Q: What surface of the target, a resolvase HTH domain-containing protein from an uncultured Gammaproteobacteria bacterium, does this antibody Fv cover?

Target: MDEIKQLKKQTKLMRKKRYYKSKLEPKRSKLLLMHSKGASIAEIQRWLLSERIKVNYSTVYRFIKG

Starting heavy (HC) and light (LC) chains: VH: QVQLQESGPGLVKPSETLSLTCTVSGGSINDDLYDYTWIRQSPGKGLEWIGHIDGNEDTTYNPSLKSRLTISIDTSKTQFSLKLSSVTAADTAIYYCVRINLRLESTIWGQGTMVTVSS VL: DIQMTQSPSSLSASVGDRVTITCQASQDIIINLNWYQQKPGKAPKLLIYDRSRLQTGVPSRFSGSGSGTDFTFTISSLQPEDIATYFCQHSQRGIWAFGGGTKVEIK

Computed backbone of the complex, before any changes:
Amino acid sequence: MDEIKQLKKQTKLMRKKRYYKSKLEPKRSKLLLMHSKGASIAEIQRWLLSERIKVNYSTVYRFIKG
Amino acid sequence: QVQLQESGPGLVKPSETLSLTCTVSGGSINDDLYDYTWIRQSPGKGLEWIGHIDGNEDTTYNPSLKSRLTISIDTSKTQFSLKLSSVTAADTAIYYCVRINLRLESTIWGQGTMVTVSS
Amino acid sequence: DIQMTQSPSSLSASVGDRVTITCQASQDIIINLNWYQQKPGKAPKLLIYDRSRLQTGVPSRFSGSGSGTDFTFTISSLQPEDIATYFCQHSQRGIWAFGGGTKVEIK
């Protein structure tokens, strides 16, 4: 039972990662450039929202910095 | 006044599994704001990052250790742990647990615990 | 793997001196470089993140600069309490690596 629960959790996380990859990856060069020129993670998150991409702060942080 | 404390055996035999726990006190584990990190330090290799885990249990491991490494988190006990299998003398080090607040760019380190791998 | 080459491994300077430590990454890490201070018997402490941003409470005599593969850490006027070992660290793509450290002493 716990093994099936873990497998379903992994599937959900993989689907979430594919979604963010499809929305963020095309913008990777621009996002990295914005950060290197002094944009904060919060400012980048706000810019992504203006581009109709809603992602959590930690998602943006990990995409840009780690 | 969040504090981190490493615990576990200080002596581990070669080929066995090193197992450490970090207890986070004075705060809670938060899925979106924190990375929970293990770092070790030895005279021969200096500071070496081991890996991260977040509150969603998403892990990132040092590629050089990945095949031997498991990091886990227990949000109900505010603890995270390290298991490193098949240890050798090269794994002798001071092990630190670290919490990173992603929003504040702040780190909180444990005191460190010495682990010696020896027969 | 991105390797970090830090130099010098040690230095000795007088109070008030300008101290410069360099770190070179084996690949372009843009600005994803941090600097840590470790005093004897203590855990490392983050001083600078994202190449040049000072962590809260860090004195302004500490600074960082550079980009790409070449980075510099500077103490503009060395103080007695700055006796420590300093480390660079990259964090690109979720992977961390530390430089070998620079031990700073007062002569």
């Amino acid at each position: 039972m716990d093994e099936i629960k873990q497998l379903k959790k992994q599937t959900k996380l993989m689907r979430k990662k594919r979604y963010y990859k499809s929305k963020l990856e095309p913008k990777r060069s621009k996002l990295l450039l914005m950060h290197s020129k002094g944009a904060s993670i919060a400012e980048i998150q706000r810019w992504l929202l203006s581009e109709r991409i809603k992602v959590n702060y930690s998602t943006v942080y990990r995409f840009i910095k780690g | 006044q969040v504090q981190l404390q490493e615990s576990g055996p200080g002596l581990v035999k070669p080929s066995e599994t090193l197992s450490l726990t970090c207890t986070v006190s004075g705060g809670s584990i938060n899925d979106d704001l924190y990375d929970y990190t293990w770092i070790r330090q030895s005279p021969g290799k200096g500071l070496e990052w081991i890996g991260h885990i977040d509150g969603n249990e998403d892990t990132t491991y040092n590629p050089s250790l990945k095949s031997r490494l498991t990091i886990s988190i227990d949000t109900s006990k505010t603890q995270f742990s390290l298991k490193l299998s098949s240890v050798t003398a090269a794994d002798t080090a001071i092990y630190y647990c670290v919490r990173i607040n992603l929003r504040l760019e702040s780190t909180i380190w444990g005191q460190g615990t010495m682990v010696t791998v020896s027969s | 793997d991105i390797q970090m080459t830090q130099s010098p491994s040690s230095l000795s300077a007088s109070v008030g001196d300008r101290v410069t430590i360099t770190c070179q990454a084996s690949q372009d890490i843009i600005i994803n470089l941090n600097w840590y201070q470790q005093k004897p018997g203590k855990a490392p402490k983050l001083l600078i993140y994202d190449r040049s941003r000072l962590q809260t409470g860090v004195p302004s005599r500490f600074s960082g600069s550079g980009s790409g593969t070449d980075f510099t850490f500077t103490i503009s006027s060395l103080q007695p309490e700055d006796i420590a070992t300093y480390f660079c660290q990259h964090s690109q793509r979720g992977i961390w690596a530390f430089g070998g450290g620079t031990k700073v002493e007062i002569k």

A: A mostly helical, positively charged face, including Y57, S58, Y61, R62 and K65 near the C-terminus and L32, H35 and S36 nearby. Antibody residues carry HC or LC, numbered sequentially along each chain; all others are the target's. Every structure and outcome here is computed, not measured.

Q: What comes of the first trial, HC E105->A with LC I31->P?

A: The pair is predicted to weaken binding, and no reliable pose emerges. Alanine cannot keep the glutamate's hydrogen bond to Y61 or salt bridge to K65, while proline may distort the loop lying against H35 and S36. Either could be responsible.

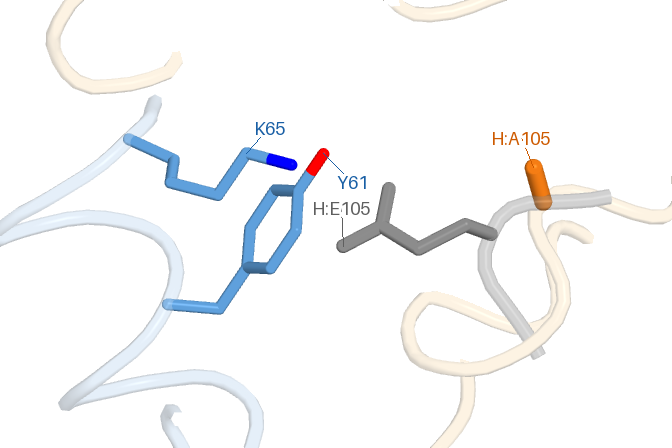
HC E105->A beside Y61 and K65, with the old side chain gray, the new one orange and target residues blue. Each close-up shows one of several predicted models, with close polar atoms joined by dashes; a bond that most other predictions lack is treated as absent in the text.

Q: And HC L102->Y?

A: This is a poorer predicted binder. The CDR-H3 leucine rests against S58 and Y61; with tyrosine, the complex cannot be placed confidently, so the cause is unclear.

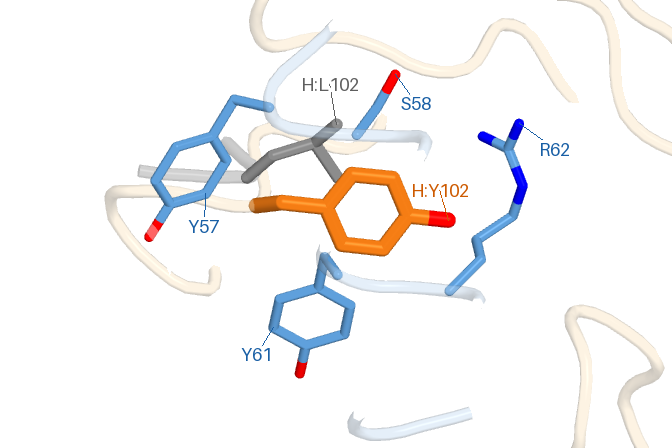
HC L102->Y with Y57, S58, Y61 and R62.

Q: What about LC N32->A?

A: Predicted binding is essentially unchanged, and the starting design stays. Asparagine only grazes H35, I64 and K65, and alanine only K65, so there seems little to lose, though the pose shifts.

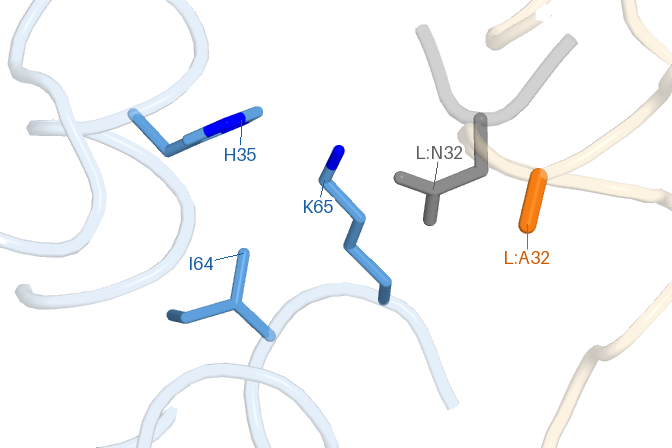
LC N32->A near H35, I64 and K65.

Q: How do HC D54->Q and HC N56->S fare?

A: They make a better predicted binder, which becomes the current lead. Glutamine still lies against R62, replacing a salt bridge with a hydrogen bond, and serine merely brushes L13 and K16. Elsewhere, LC R93 gains a salt bridge to E25 and packing against R28. Neither mutation can be credited alone.

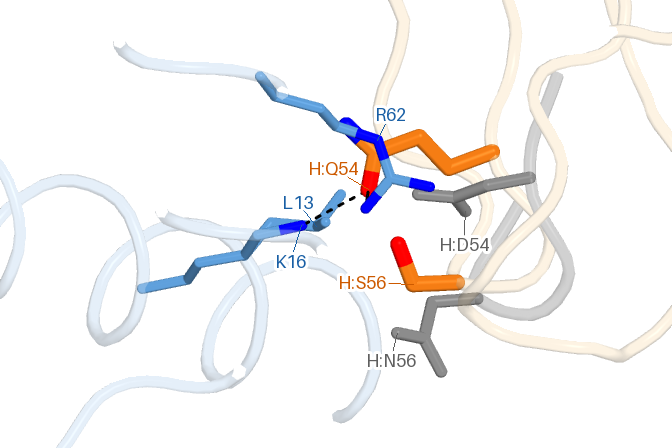
HC D54->Q and HC N56->S with L13, K16 and R62.

Q: What do HC D32->E, HC L102->N and LC Y49->I do to that lead?

A: They are predicted to weaken binding greatly, leaving no trustworthy pose. The aspartate's hydrogen bonds to S58 and R62 are at stake, and polar asparagine may poorly replace leucine against S58, Y61 and R62. The framework tyrosine hardly reaches K65.

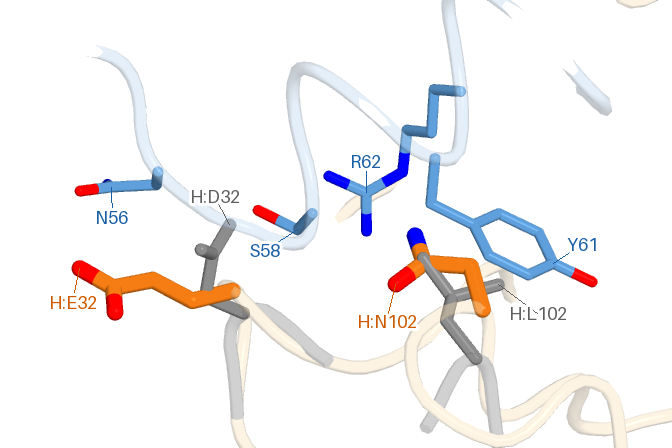
HC L102->N and HC D32->E, overlaid on the earlier pose, with N56, S58, Y61 and R62.

Q: Suppose the mutations are HC D32->H, HC D58->Y and LC G94->L?

A: The result is a poorer predicted binder. Histidine loses the hydrogen bonds to S58 and R62, and tyrosine gives up contact with L13. Leucine adds packing on R62, K65 and G66, apparently too little to compensate, especially as HC Q54 also loses its bond to R62.

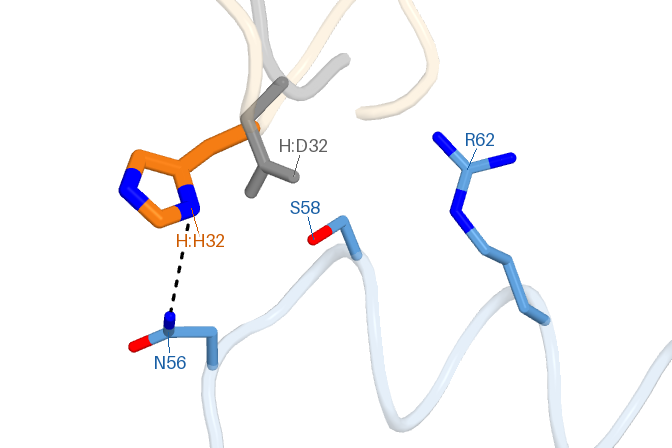
HC D32->H near N56, S58 and R62.

Q: And HC L33->A with HC R103->Q?

A: This trial is predicted to weaken binding. Glutamine sits against Y57 as arginine does, and the leucine makes only glancing contacts. But the pose moves, breaking the HC E57 salt bridge to K9 and the HC E105 hydrogen bond to Y61, which may explain the decline.

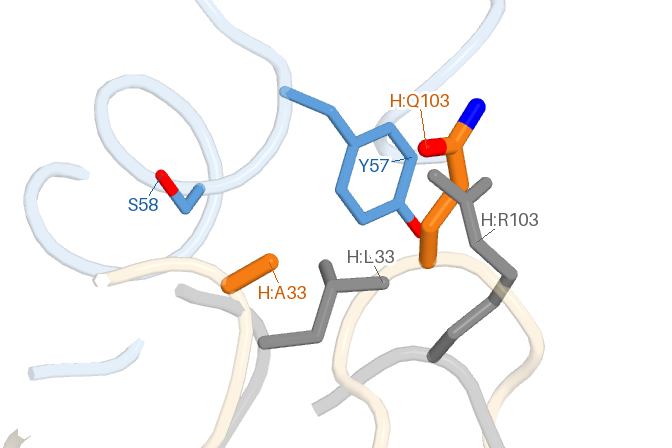
HC L33->A and HC R103->Q beside Y57 and S58.

Q: What happens with HC L102->S, LC S91->A and LC W96->A?

A: That variant is a much poorer predicted binder, without a dependable pose. Serine offers little of leucine's packing surface. The alanines remove side chains that hydrogen-bond to the target backbone, LC S91 at K65 and G66 and LC W96 at G66.

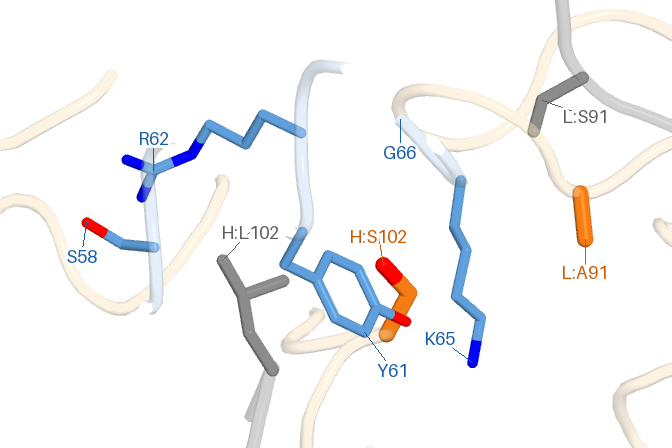
HC L102->S and LC S91->A, overlaid on the earlier pose, with S58, Y61, R62, K65 and G66.

Q: How about HC Q54->W, HC L102->F and LC I31->L?

A: Together they are predicted to weaken binding sharply. The original residues contact R62, S58, Y61, H35 and S36, and tryptophan may be unable to copy glutamine's bond to R62. With no credible pose, the effects cannot be separated.

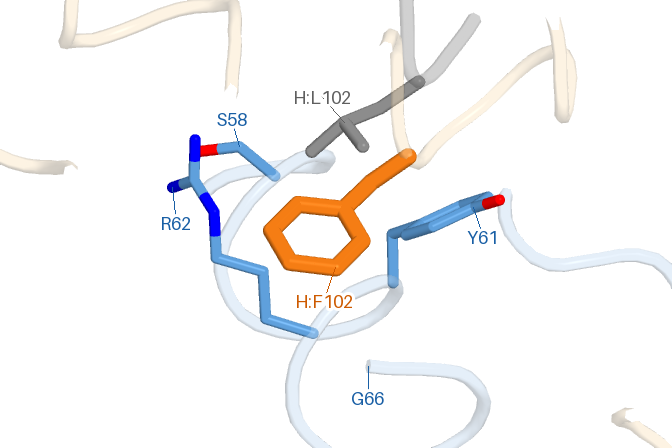
HC L102->F, overlaid on the earlier pose, with S58, Y61, R62 and G66.

Q: And HC L102->F alone?

A: It too gives a far poorer predicted binder with no settled pose. In this lead, swapping the leucine against S58, Y61 and R62 is enough to do that, although the contacts do not show why.

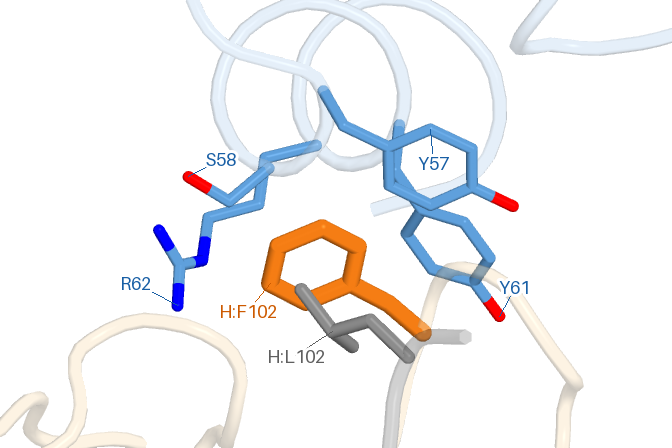
HC L102->F, overlaid on the earlier pose, with Y57, S58, Y61 and R62.

Q: What of HC Y34->L, HC Q54->D and LC I95->S?

A: These are predicted to weaken binding. Aspartate regains its salt bridge with R62, but the backbone hydrogen bond between HC Y34 and R62 disappears, and serine loses a faint touch on G66. Bonds from HC E57 to K9 and LC S91 to K65 also go, perhaps outweighing the restored charge pair.

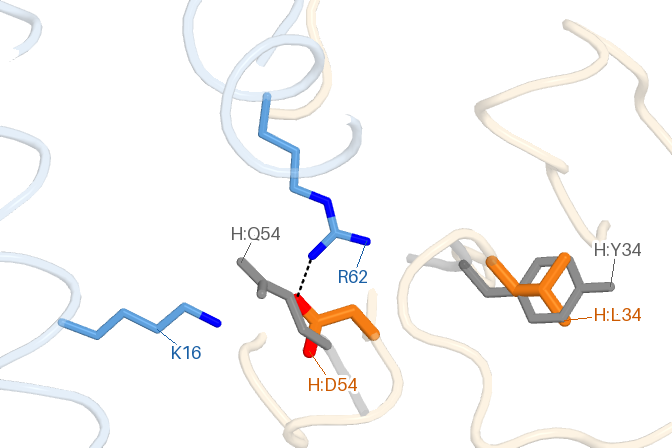
HC Q54->D and HC Y34->L with K16 and R62.

Q: What does LC D50->N do?

A: It yields a poorer predicted binder. Aspartate packs against K65 and forms a salt bridge; asparagine keeps only a hydrogen bond. As the two are nearly the same size, the negative charge is probably what matters.

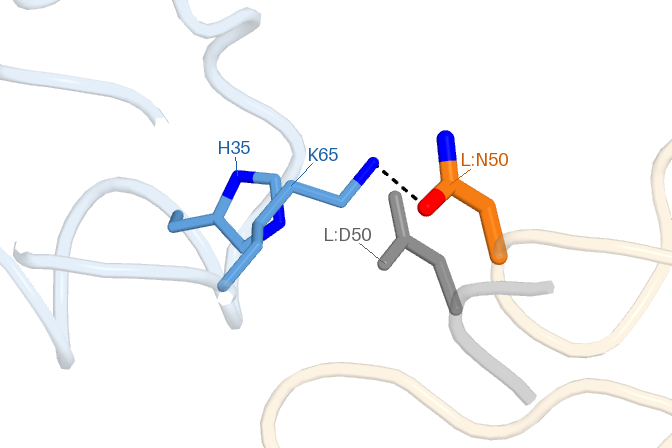
LC D50->N beside H35 and K65.

Q: And HC L102->Y with HC E105->I?

A: The combination is predicted to weaken binding severely, and no convincing pose forms. Tyrosine alters the contact with S58, Y61 and R62, while isoleucine can neither hydrogen-bond to Y61 nor neutralize K65.

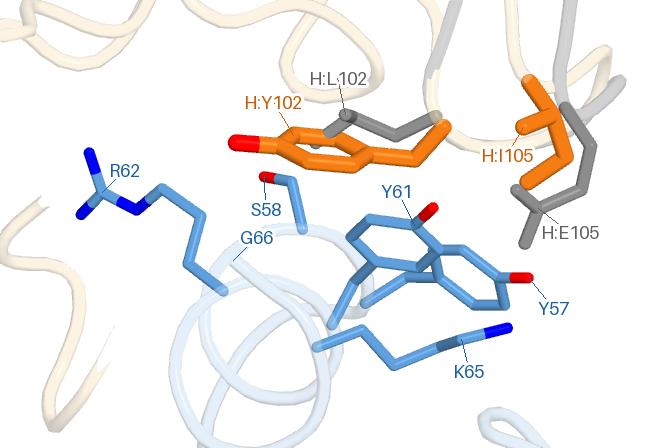
HC L102->Y and HC E105->I with Y57, S58, Y61, R62, K65 and G66.

Q: How does the trial of HC D32->M, HC Y34->F and LC R93->N turn out?

A: It is a poorer predicted binder. Methionine retains the backbone bond to R62 but drops the hydrogen bond to S58. Phenylalanine loses the tyrosine's backbone bond to R62, and asparagine forfeits the E25 salt bridge and R28 packing. These losses plausibly add up.

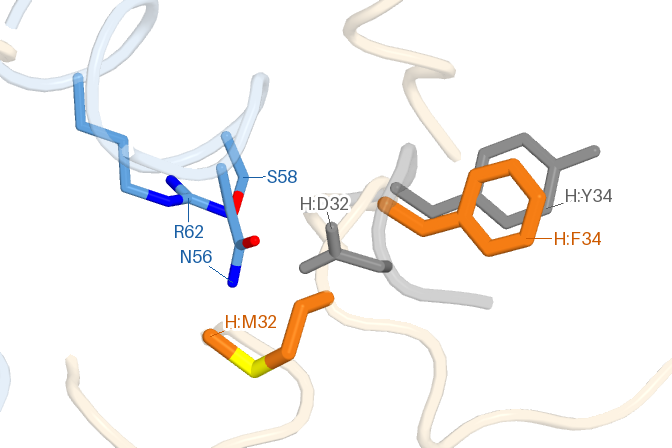
HC D32->M and HC Y34->F near N56, S58 and R62.

Q: What about LC N32->F?

A: This mutation is predicted to strengthen binding and joins the current lead. Where asparagine just skims I64 and K65, the ring packs against L32, H35, S36, I64 and K65, though LC I30 and LC I31 each cede a contact. Since alanine here changes little, the gain likely comes from covering an underused, partly hydrophobic patch.

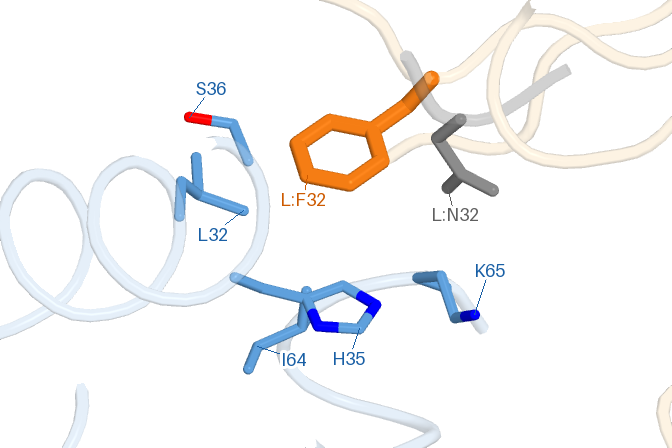
LC N32->F among L32, H35, S36, I64 and K65.

Q: And HC L102->W on that lead?

A: It is a much poorer predicted binder, lacking a reliable pose. The bulky indole may not fit where leucine meets S58, Y61 and R62.

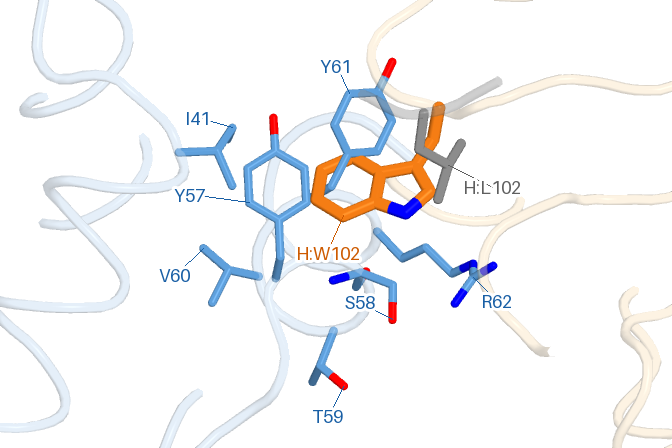
HC L102->W, overlaid on the earlier pose, with I41, Y57, S58, T59, V60, Y61 and R62.

Q: What follows from HC E57->G, HC L102->F and LC I30->L?

A: They are predicted to strengthen binding, and all enter the current lead. Phenylalanine now packs on S58, Y61 and R62 as leucine does, and LC L30 reaches S36 as well as L32. HC position 57 has no stable contact before or after. HC D31 takes over the backbone bond and salt bridge to R62 from HC D32, which also releases S58. Phenylalanine's earlier cost evidently depends on the surrounding sequence, but no single mutation can be credited here.

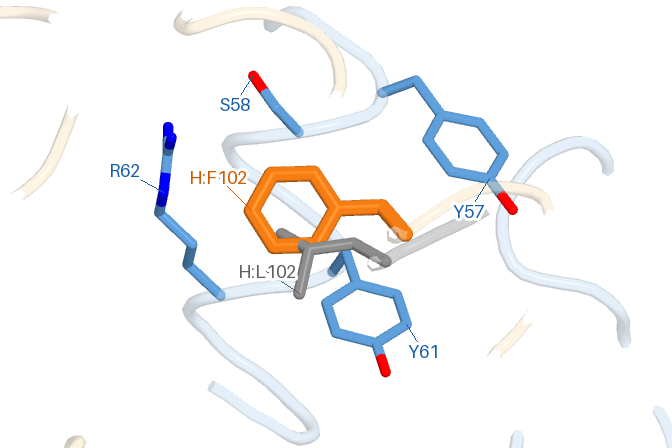
HC L102->F with Y57, S58, Y61 and R62.

Q: Which design is best overall?

A: This lead, a far better predicted binder than the start, with a moderately confident interface. It carries HC D54->Q, HC N56->S, HC E57->G, HC L102->F, LC I30->L and LC N32->F.

Final sequences: VH: QVQLQESGPGLVKPSETLSLTCTVSGGSINDDLYDYTWIRQSPGKGLEWIGHIQGSGDTTYNPSLKSRLTISIDTSKTQFSLKLSSVTAADTAIYYCVRINFRLESTIWGQGTMVTVSS VL: DIQMTQSPSSLSASVGDRVTITCQASQDILIFLNWYQQKPGKAPKLLIYDRSRLQTGVPSRFSGSGSGTDFTFTISSLQPEDIATYFCQHSQRGIWAFGGGTKVEIK

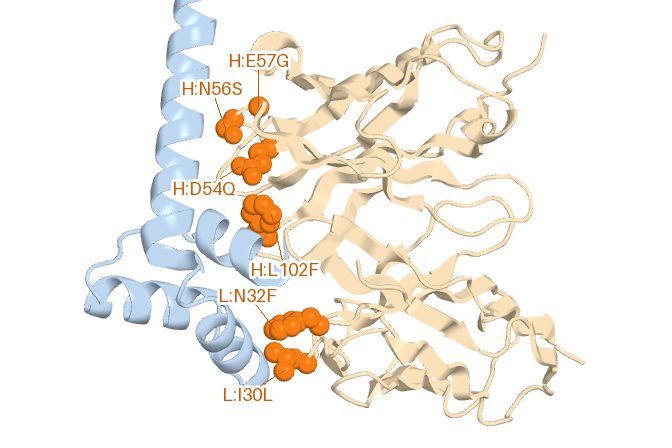
The final complex, with the target pale blue, the binder pale orange and changed side chains as orange spheres.

Q: So what does this target want from a binder?

A: The predictions favor acidic and hydrogen-bonding partners for its basic residues: HC D31, HC D35 and HC Q54 around R62, and LC D50 and HC E105 at K65, the latter also bonding to Y61. LC S91 holds the backbone at K65 and G66, LC R93 pairs with E25, and HC R103 lies against Y57.

They also favor an aromatic ring at LC 32 over the L32, H35, S36 and I64 patch, flanked by aliphatic LC 30 and LC 31. HC 102 suits leucine or, in the final sequence context, phenylalanine against S58, Y61 and R62.

They argue against neutralizing LC D50 and against tyrosine or tryptophan at HC 102. Small polar residues there, and replacements for HC D32, HC Y34 or HC E105, also look unfavorable, though that evidence comes only from combined mutations.